# Editing a minibinder against Haliscomenobacter EthD

The surface this binder covered was a largely hydrophobic stretch of β-sheet, bordered by a loop and by helices bearing acidic side chains and a tyrosine. It belongs to the ethyl tert-butyl ether degradation protein EthD from Haliscomenobacter. Every structure and outcome here was computed, and none was measured in an assay.

Target sequence: MYQLIFLYPPPADVEQFEADFAAHLVLLHEKAGIPAASKPYTLTKFMPTPDGALVYYLMLTLHFESAEALDAAAESKAMQEVGTDVYRISTGGVPAILMGNTE

Starting binder, 91 residues: SKSLPQQLFETFQQIYMVLLRRGKIDDDEAILEAIREKMSPEQIELLREIAKEMGGDDDEGDSIEKVVDFLLDIFENGKFLSLFAKLRKKQ

Modelled complex:
């Protein structure tokens, strides 16, 4: 299983970020043709470390069955639009983007 | 220690975020200034190589204007994930 991962730094205005991220998911569902009840992704909200540091607030993981499917998505017009929106909503700082393979 | 492709993508993101906040992502001179301020010569050369691979101009010269035009294309067409994928393969 292959993953495309977005990591968002902690926003100063969490309520605004949550609203922006909800709109971001609507955009993802619309552009990728995903039914509202279907979620081919996972969301992770991070808990602080014992010293109170929080490097990332939220992780969105998109799942793909092959490296070819991941590469095709990365080149798609739908993901070009979704990918641009990542930077609009990442008000806490520069987002991290990762691609991985779960074994 | 970070690899050159990883350093380049992080620098690219920093440039984009700064220009986005200023409303300058389509401003050639703002992009040129950001490249001169934040990118090393090694990062510029790698970016030029990626530009050729992504269907950029095959001209022999390595002018800074070609790098600016490439970043404009990335910004205008949202090619962030495509750029990331290309750089990942340079590891």
């Amino acid at each position: 299983m292959y993953q495309l991962i977005f990591l968002y730094p902690p926003p100063a205005d969490v309520e605004q970020f949550e609203a922006d991220f909800a709109a971001h998911l609507v955009l993802l569902h619309e552009k990728a043709g995903i039914p509202a009840a279907s979620k081919p992704y996972t969301l992770t909200k991070f808990m602080p470390t014992p010293d109170g540091a929080l490097v990332y607030y939220l992780m969105l993981t998109l799942h793909f069955e092959s490296a070819e499917a991941l590469d095709a998505a990365a080149e798609s017009k739908a993901m070009q639009e979704v990918g641009t929106d990542v930077y609009r909503i990442s008000t806490g700082g520069v987002p991290a983007i990762l691609m991985g393979n779960t074994e | 220690s970070k690899s050159l492709p990883q350093q380049l993508f992080e620098t690219f993101q920093q440039i984009y975020m700064v220009l986005l906040r200023r409303g300058k992502i389509d401003d050639d001179e703002a992009i040129l200034e950001a490249i001169r301020e934040k990118m090393s010569p090694e990062q510029i050369e790698l970016l030029r190589e990626i530009a050729k691979e992504m269907g950029g101009d095959d001209d022999e010269g390595d002018s800074i204007e070609k790098v600016v035009d490439f970043l404009l294309d990335i910004f205008e067409n949202g090619k962030f994930l495509s750029l990331f994928a290309k750089l990942r393969k340079k590891q």

At the start, binder helix 1 lay against target Y87, V94 and I97. Binder helix 5 reached the sheet at target L4, F6 and I97 through M99, and made polar contacts with target D71 and E75. Each mutant was made from the running best and compared with it.

## 1. N77→E

The N77→E mutant came out ahead in the prediction and became the running best. This position in binder helix 4 only grazed target Q80, whether as asparagine or glutamate. The edit added a negative charge but no salt bridge to the target, so the contacts did not explain the gain.

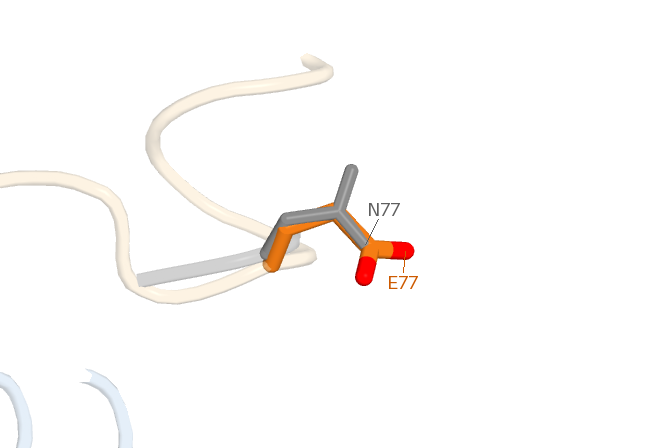
Binder N77→E, with the old side chain gray and the new one orange; target residues, blue in close-ups, are too distant to appear here. These views use one predicted model apiece and draw its polar contacts as dashes; the text follows the consensus of the predictions, so the two can differ.

## 2. F84→L

With F84→L in binder helix 5, the design ranked higher, and the edit was carried forward. Phenylalanine had rested on target I97, L98 and M99, and leucine kept I97 and M99. Nearby, binder K86 gained a salt bridge to target E75, while binder S82 went from hydrogen bonding with E75 to packing against it. A smaller hydrophobic side chain may have let the helix settle more comfortably on the sheet.

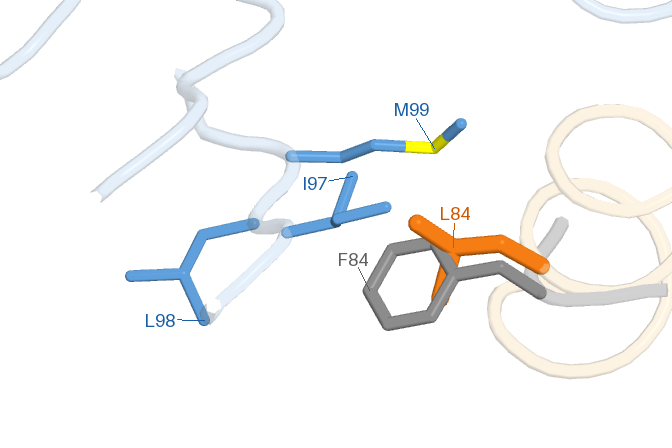
Binder F84→L beside target I97, L98 and M99.

## 3. K52→R and K89→R

Together, K52→R and K89→R left the ranking about level, and neither was kept. Position 52, in binder helix 3, had no lasting contact with the target in either form. Position 89, in helix 5, paired with target D71 as lysine or arginine, as expected when the positive charge is preserved.

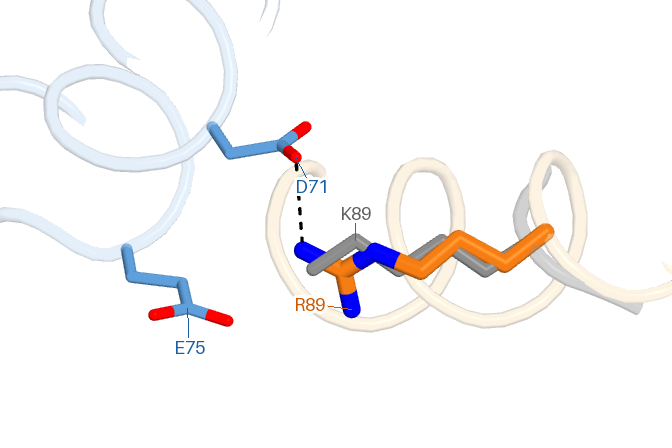
Binder K89→R with target D71 and E75.

## 4. K89→R

On its own, K89→R again ranked about even, so the running best stood. Arginine formed salt bridges with both target D71 and E75, where lysine had reached only D71. An extra ion pair may be worth little when water competes for the same charges.

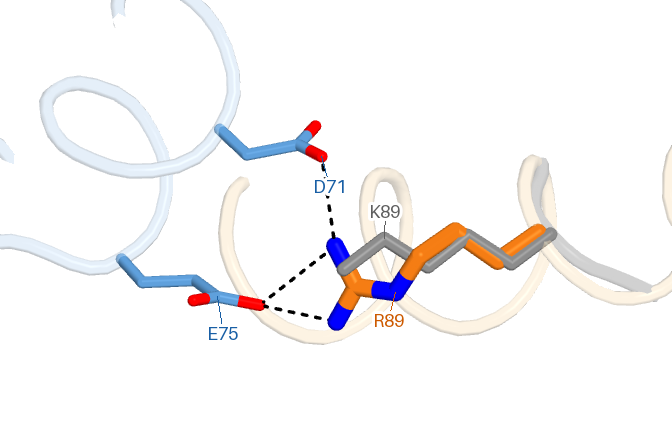
The single binder edit K89→R near target D71 and E75.

## 5. G78→N and S82→R

The mutant combining G78→N and S82→R came out far behind in the prediction and was dropped. In a binder loop, G78 had only brushed target Q80 and T84, whereas asparagine packed against both and hydrogen bonded to T84. In helix 5, arginine still lay against target E75 but lacked the backbone-to-backbone hydrogen bond that S82 had made with target A74. The bridge from binder K86 to E75 also disappeared.

The larger side chains may have displaced helix 5, costing more than the new contacts returned, though the loss could not be assigned to either edit alone.

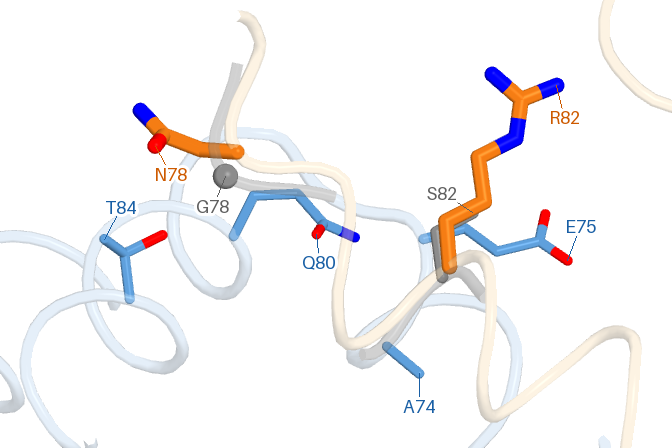
Binder G78→N and S82→R among target A74, E75, Q80 and T84.

## 6. Q14→E

Q14→E, in binder helix 1, made no real difference to the ranking and was not retained. Glutamine had no consistent target partner, and glutamate only skimmed target V94. The new charge probably sat too far toward the rim to matter.

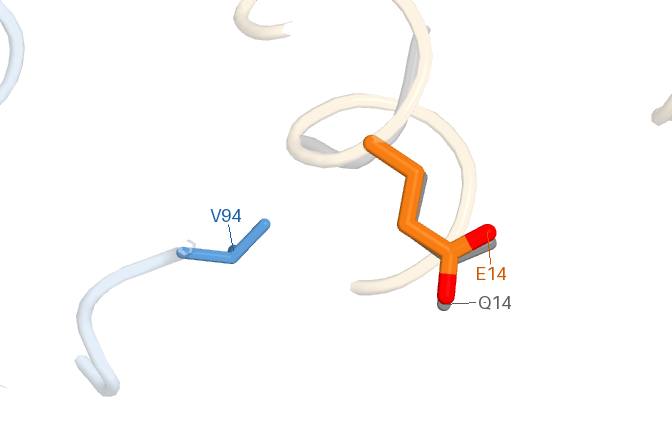
Binder Q14→E next to target V94.

## 7. L84→S

L84→S ranked lower, so leucine stayed. It had packed against target I97 and M99, which the small, polar serine hardly reached. Binder A85 picked up contact with M99 and binder S82 regained its hydrogen bond to target E75, without making up the difference. Taken with the phenylalanine result, this suggested that the spot suits a hydrophobic side chain of moderate size.

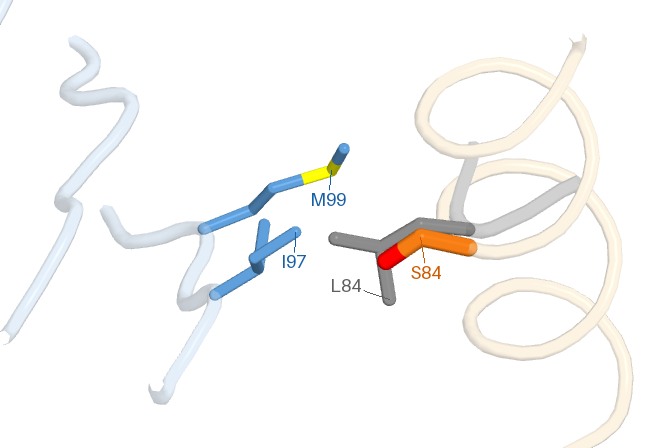
Binder L84→S facing target I97 and M99.

## 8. F9→A

The helix 1 edit F9→A came out behind in the prediction and was discarded. In the running best, F9 touched target Y87 and I97 only lightly, and alanine lost even that. Binder Q13 also lost its hydrogen bond to the backbone of target P95, and binder L84 gave up target M99 as binder A85 gained it. The ring may therefore have helped position both helices.

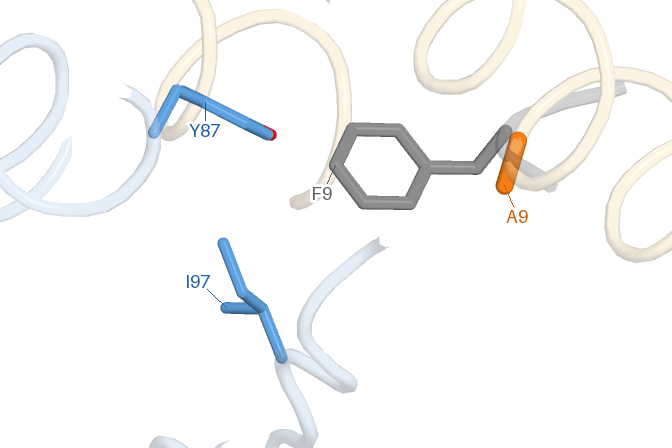
Binder F9→A with target Y87 and I97.

## 9. L81→Y

After L81→Y in binder helix 5, the design ranked far lower, and the edit was rejected. Leucine had nestled among target F6, A74, M79, G83 and I97, but tyrosine kept only A74. Binder S82 lost its backbone bond to A74 and its packing on target E75, and binder L84 came off I97. The likely reading is that a rigid ring with a polar tip did not fit this hydrophobic pocket and pushed the neighboring turn away.

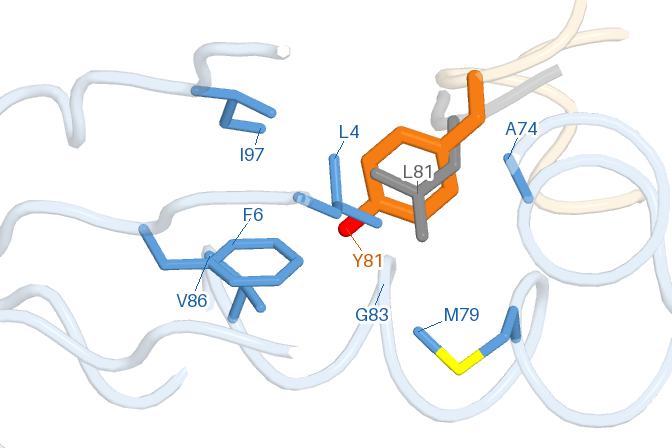
Binder L81→Y with target L4, F6, A74, M79, G83, V86 and I97.

## 10. K79→T

K79→T put the mutant behind in the prediction, and lysine remained. At the beginning of binder helix 5, lysine had scarcely met target Q80, while threonine packed against it. That closer contact did not explain the loss. The missing charge or threonine's weaker helix preference might have contributed.

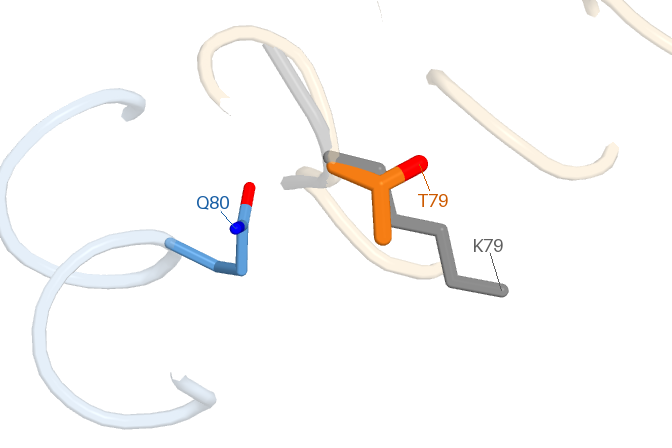
Binder K79→T beside target Q80.

## 11. K86→R

The K86→R mutant roughly tied with the running best and was set aside. Either side chain bridged from binder helix 5 to target E75, suggesting that the charge mattered more than the group carrying it. Added contacts from binder L81, S82 and A85 to target L4, E75 and M99, respectively, brought no clear benefit.

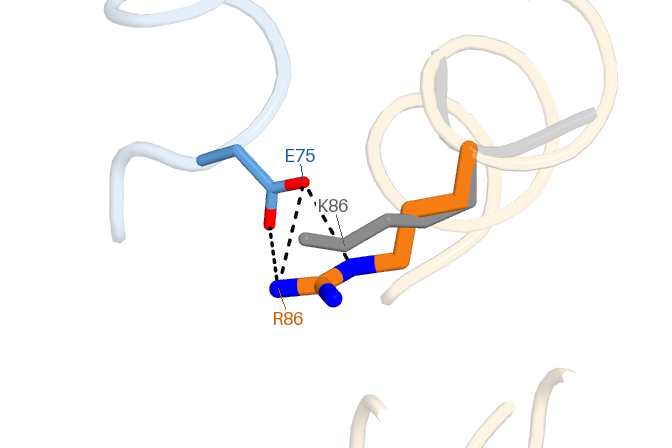
Binder K86→R next to target E75.

## 12. G78→E

G78→E ranked far lower and was not carried forward. The binder's loop glycine had lightly touched target Q80 and T84, but the mutant could not be placed reliably on the target, leaving no new contacts to interpret. Both mutants that replaced this glycine fell far behind, so the loop may need its small size or backbone freedom. Only this one tested the position alone.

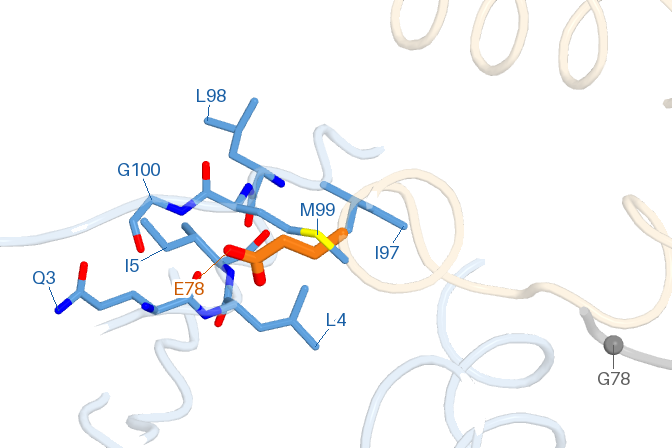
Binder G78→E, overlaid on the earlier design's pose, with target Q3, L4, I5 and I97 through G100.

## 13. Y16→L

With Y16→L in binder helix 1, the mutant came out far behind in the prediction, so tyrosine was retained. Both side chains lay against target Y87, and the contacts alone did not account for so large a drop. Plausibly, a broad aromatic ring met the target's tyrosine in a way that branched leucine could not.

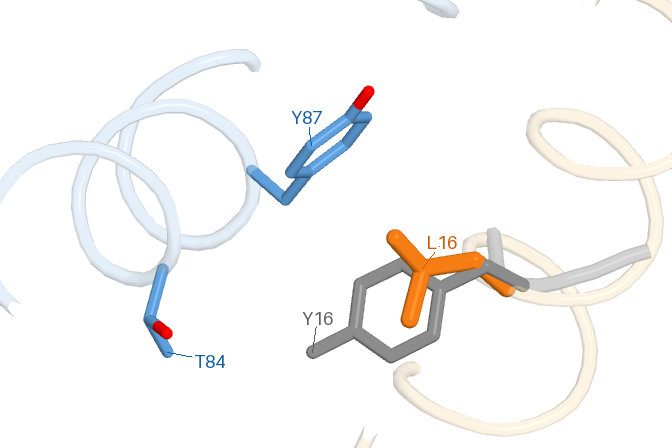
Binder Y16→L near target T84 and Y87.

## 14. R21→I

The ranking was essentially unchanged by R21→I, which was not adopted. Arginine in binder helix 1 had made glancing contact with target S90 and T91, and isoleucine made none that persisted. That touch on the target's loop apparently contributed little.

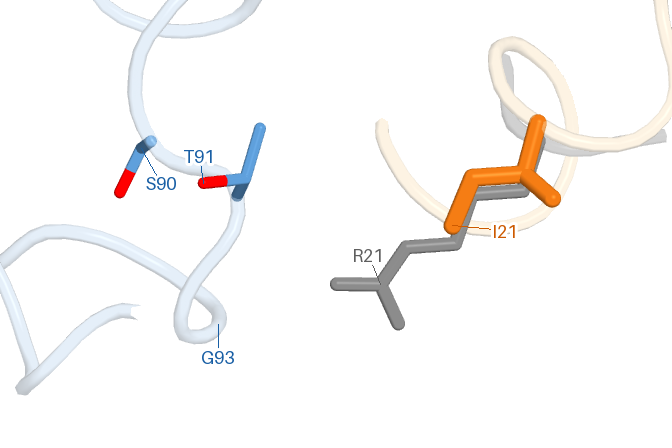
Binder R21→I with target S90, T91 and G93.

## 15. R48→K and K89→R

Pairing R48→K with K89→R gave a mutant about level with the running best, and both edits were left out. Position 48 in binder helix 3 had no regular target partner before or after. Binder R89 again added target E75 to its bridge with D71, and again showed no predicted advantage.

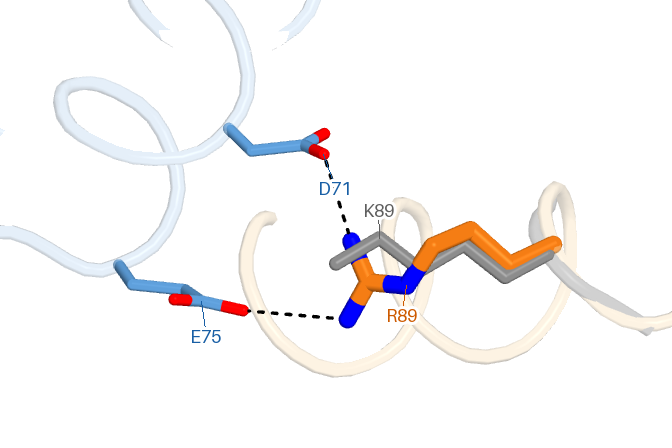
Binder K89→R alongside target D71 and E75.

## 16. F12→V and Q13→S

The helix 1 edits F12→V and Q13→S together ranked higher and gave a new running best. Position 12 had no sustained target contact either way. At 13, serine kept glutamine's hydrogen bond and packing with target Y87, but gave up target V94 and the backbone of P95. Meanwhile binder Q14 gained packing on V94, binder M17 on P95, and binder L81 on target L4. The smaller side chains may have allowed a closer fit, but neither edit was tested separately.

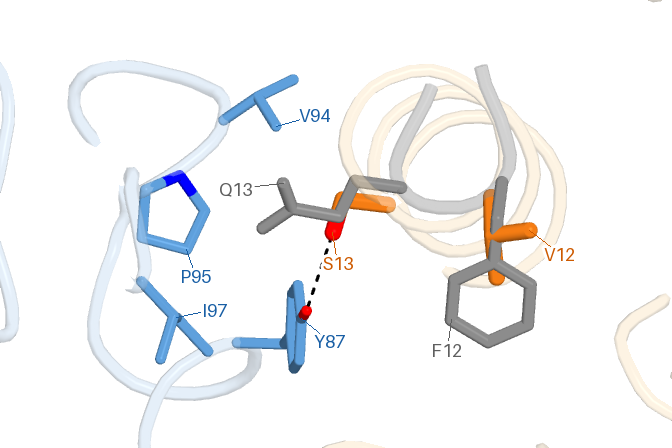
Binder F12→V and Q13→S with target Y87, V94, P95 and I97.

## The resulting design

Mutant 16 was the overall best. It carried F12→V, Q13→S, N77→E and F84→L, ranked far higher than the start, and had a confidently predicted interface.

Final sequence: SKSLPQQLFETVSQIYMVLLRRGKIDDDEAILEAIREKMSPEQIELLREIAKEMGGDDDEGDSIEKVVDFLLDIFEEGKFLSLLAKLRKKQ

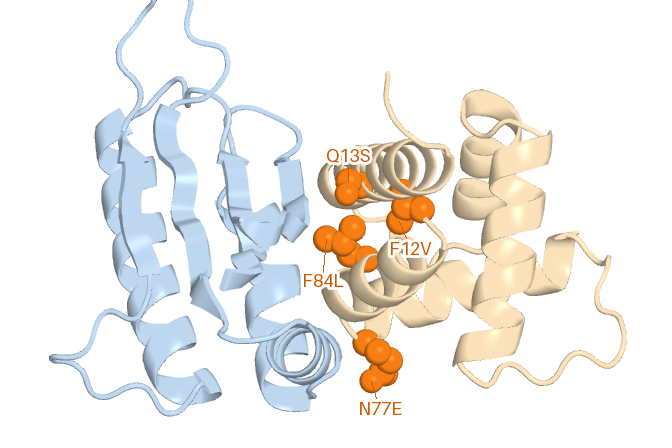
The whole final complex, with the target pale blue, the binder pale orange and side chains that differ from the start as orange spheres.

## What this target wants from a binder

On binder helix 5, the predictions favored hydrophobic side chains of the appropriate size: leucine at 81 for the pocket around target F6, M79 and I97, and leucine at 84 over target I97 and M99. Beside them, binder S82 bonded to the backbone of target A74, and positive residues at binder 86, 88 and 89 met target D71 and E75. Lysine and arginine served about equally at 86 and 89.

Around target Y87, the favored binder had tyrosine at 16 and a hydrogen-bonding residue at 13, best as serine paired with valine at 12. Binder M17 and F80 also packed there but were never varied. The predictions further preferred binder F9, E77, G78 and K79, despite their light contacts when tested.

The binder changes to avoid, by these predictions, were tyrosine at 81, leucine at 16, shrinking 9 to alanine or 84 to serine, and replacing the loop glycine. Extra contacts at the rim did not by themselves improve predicted binding.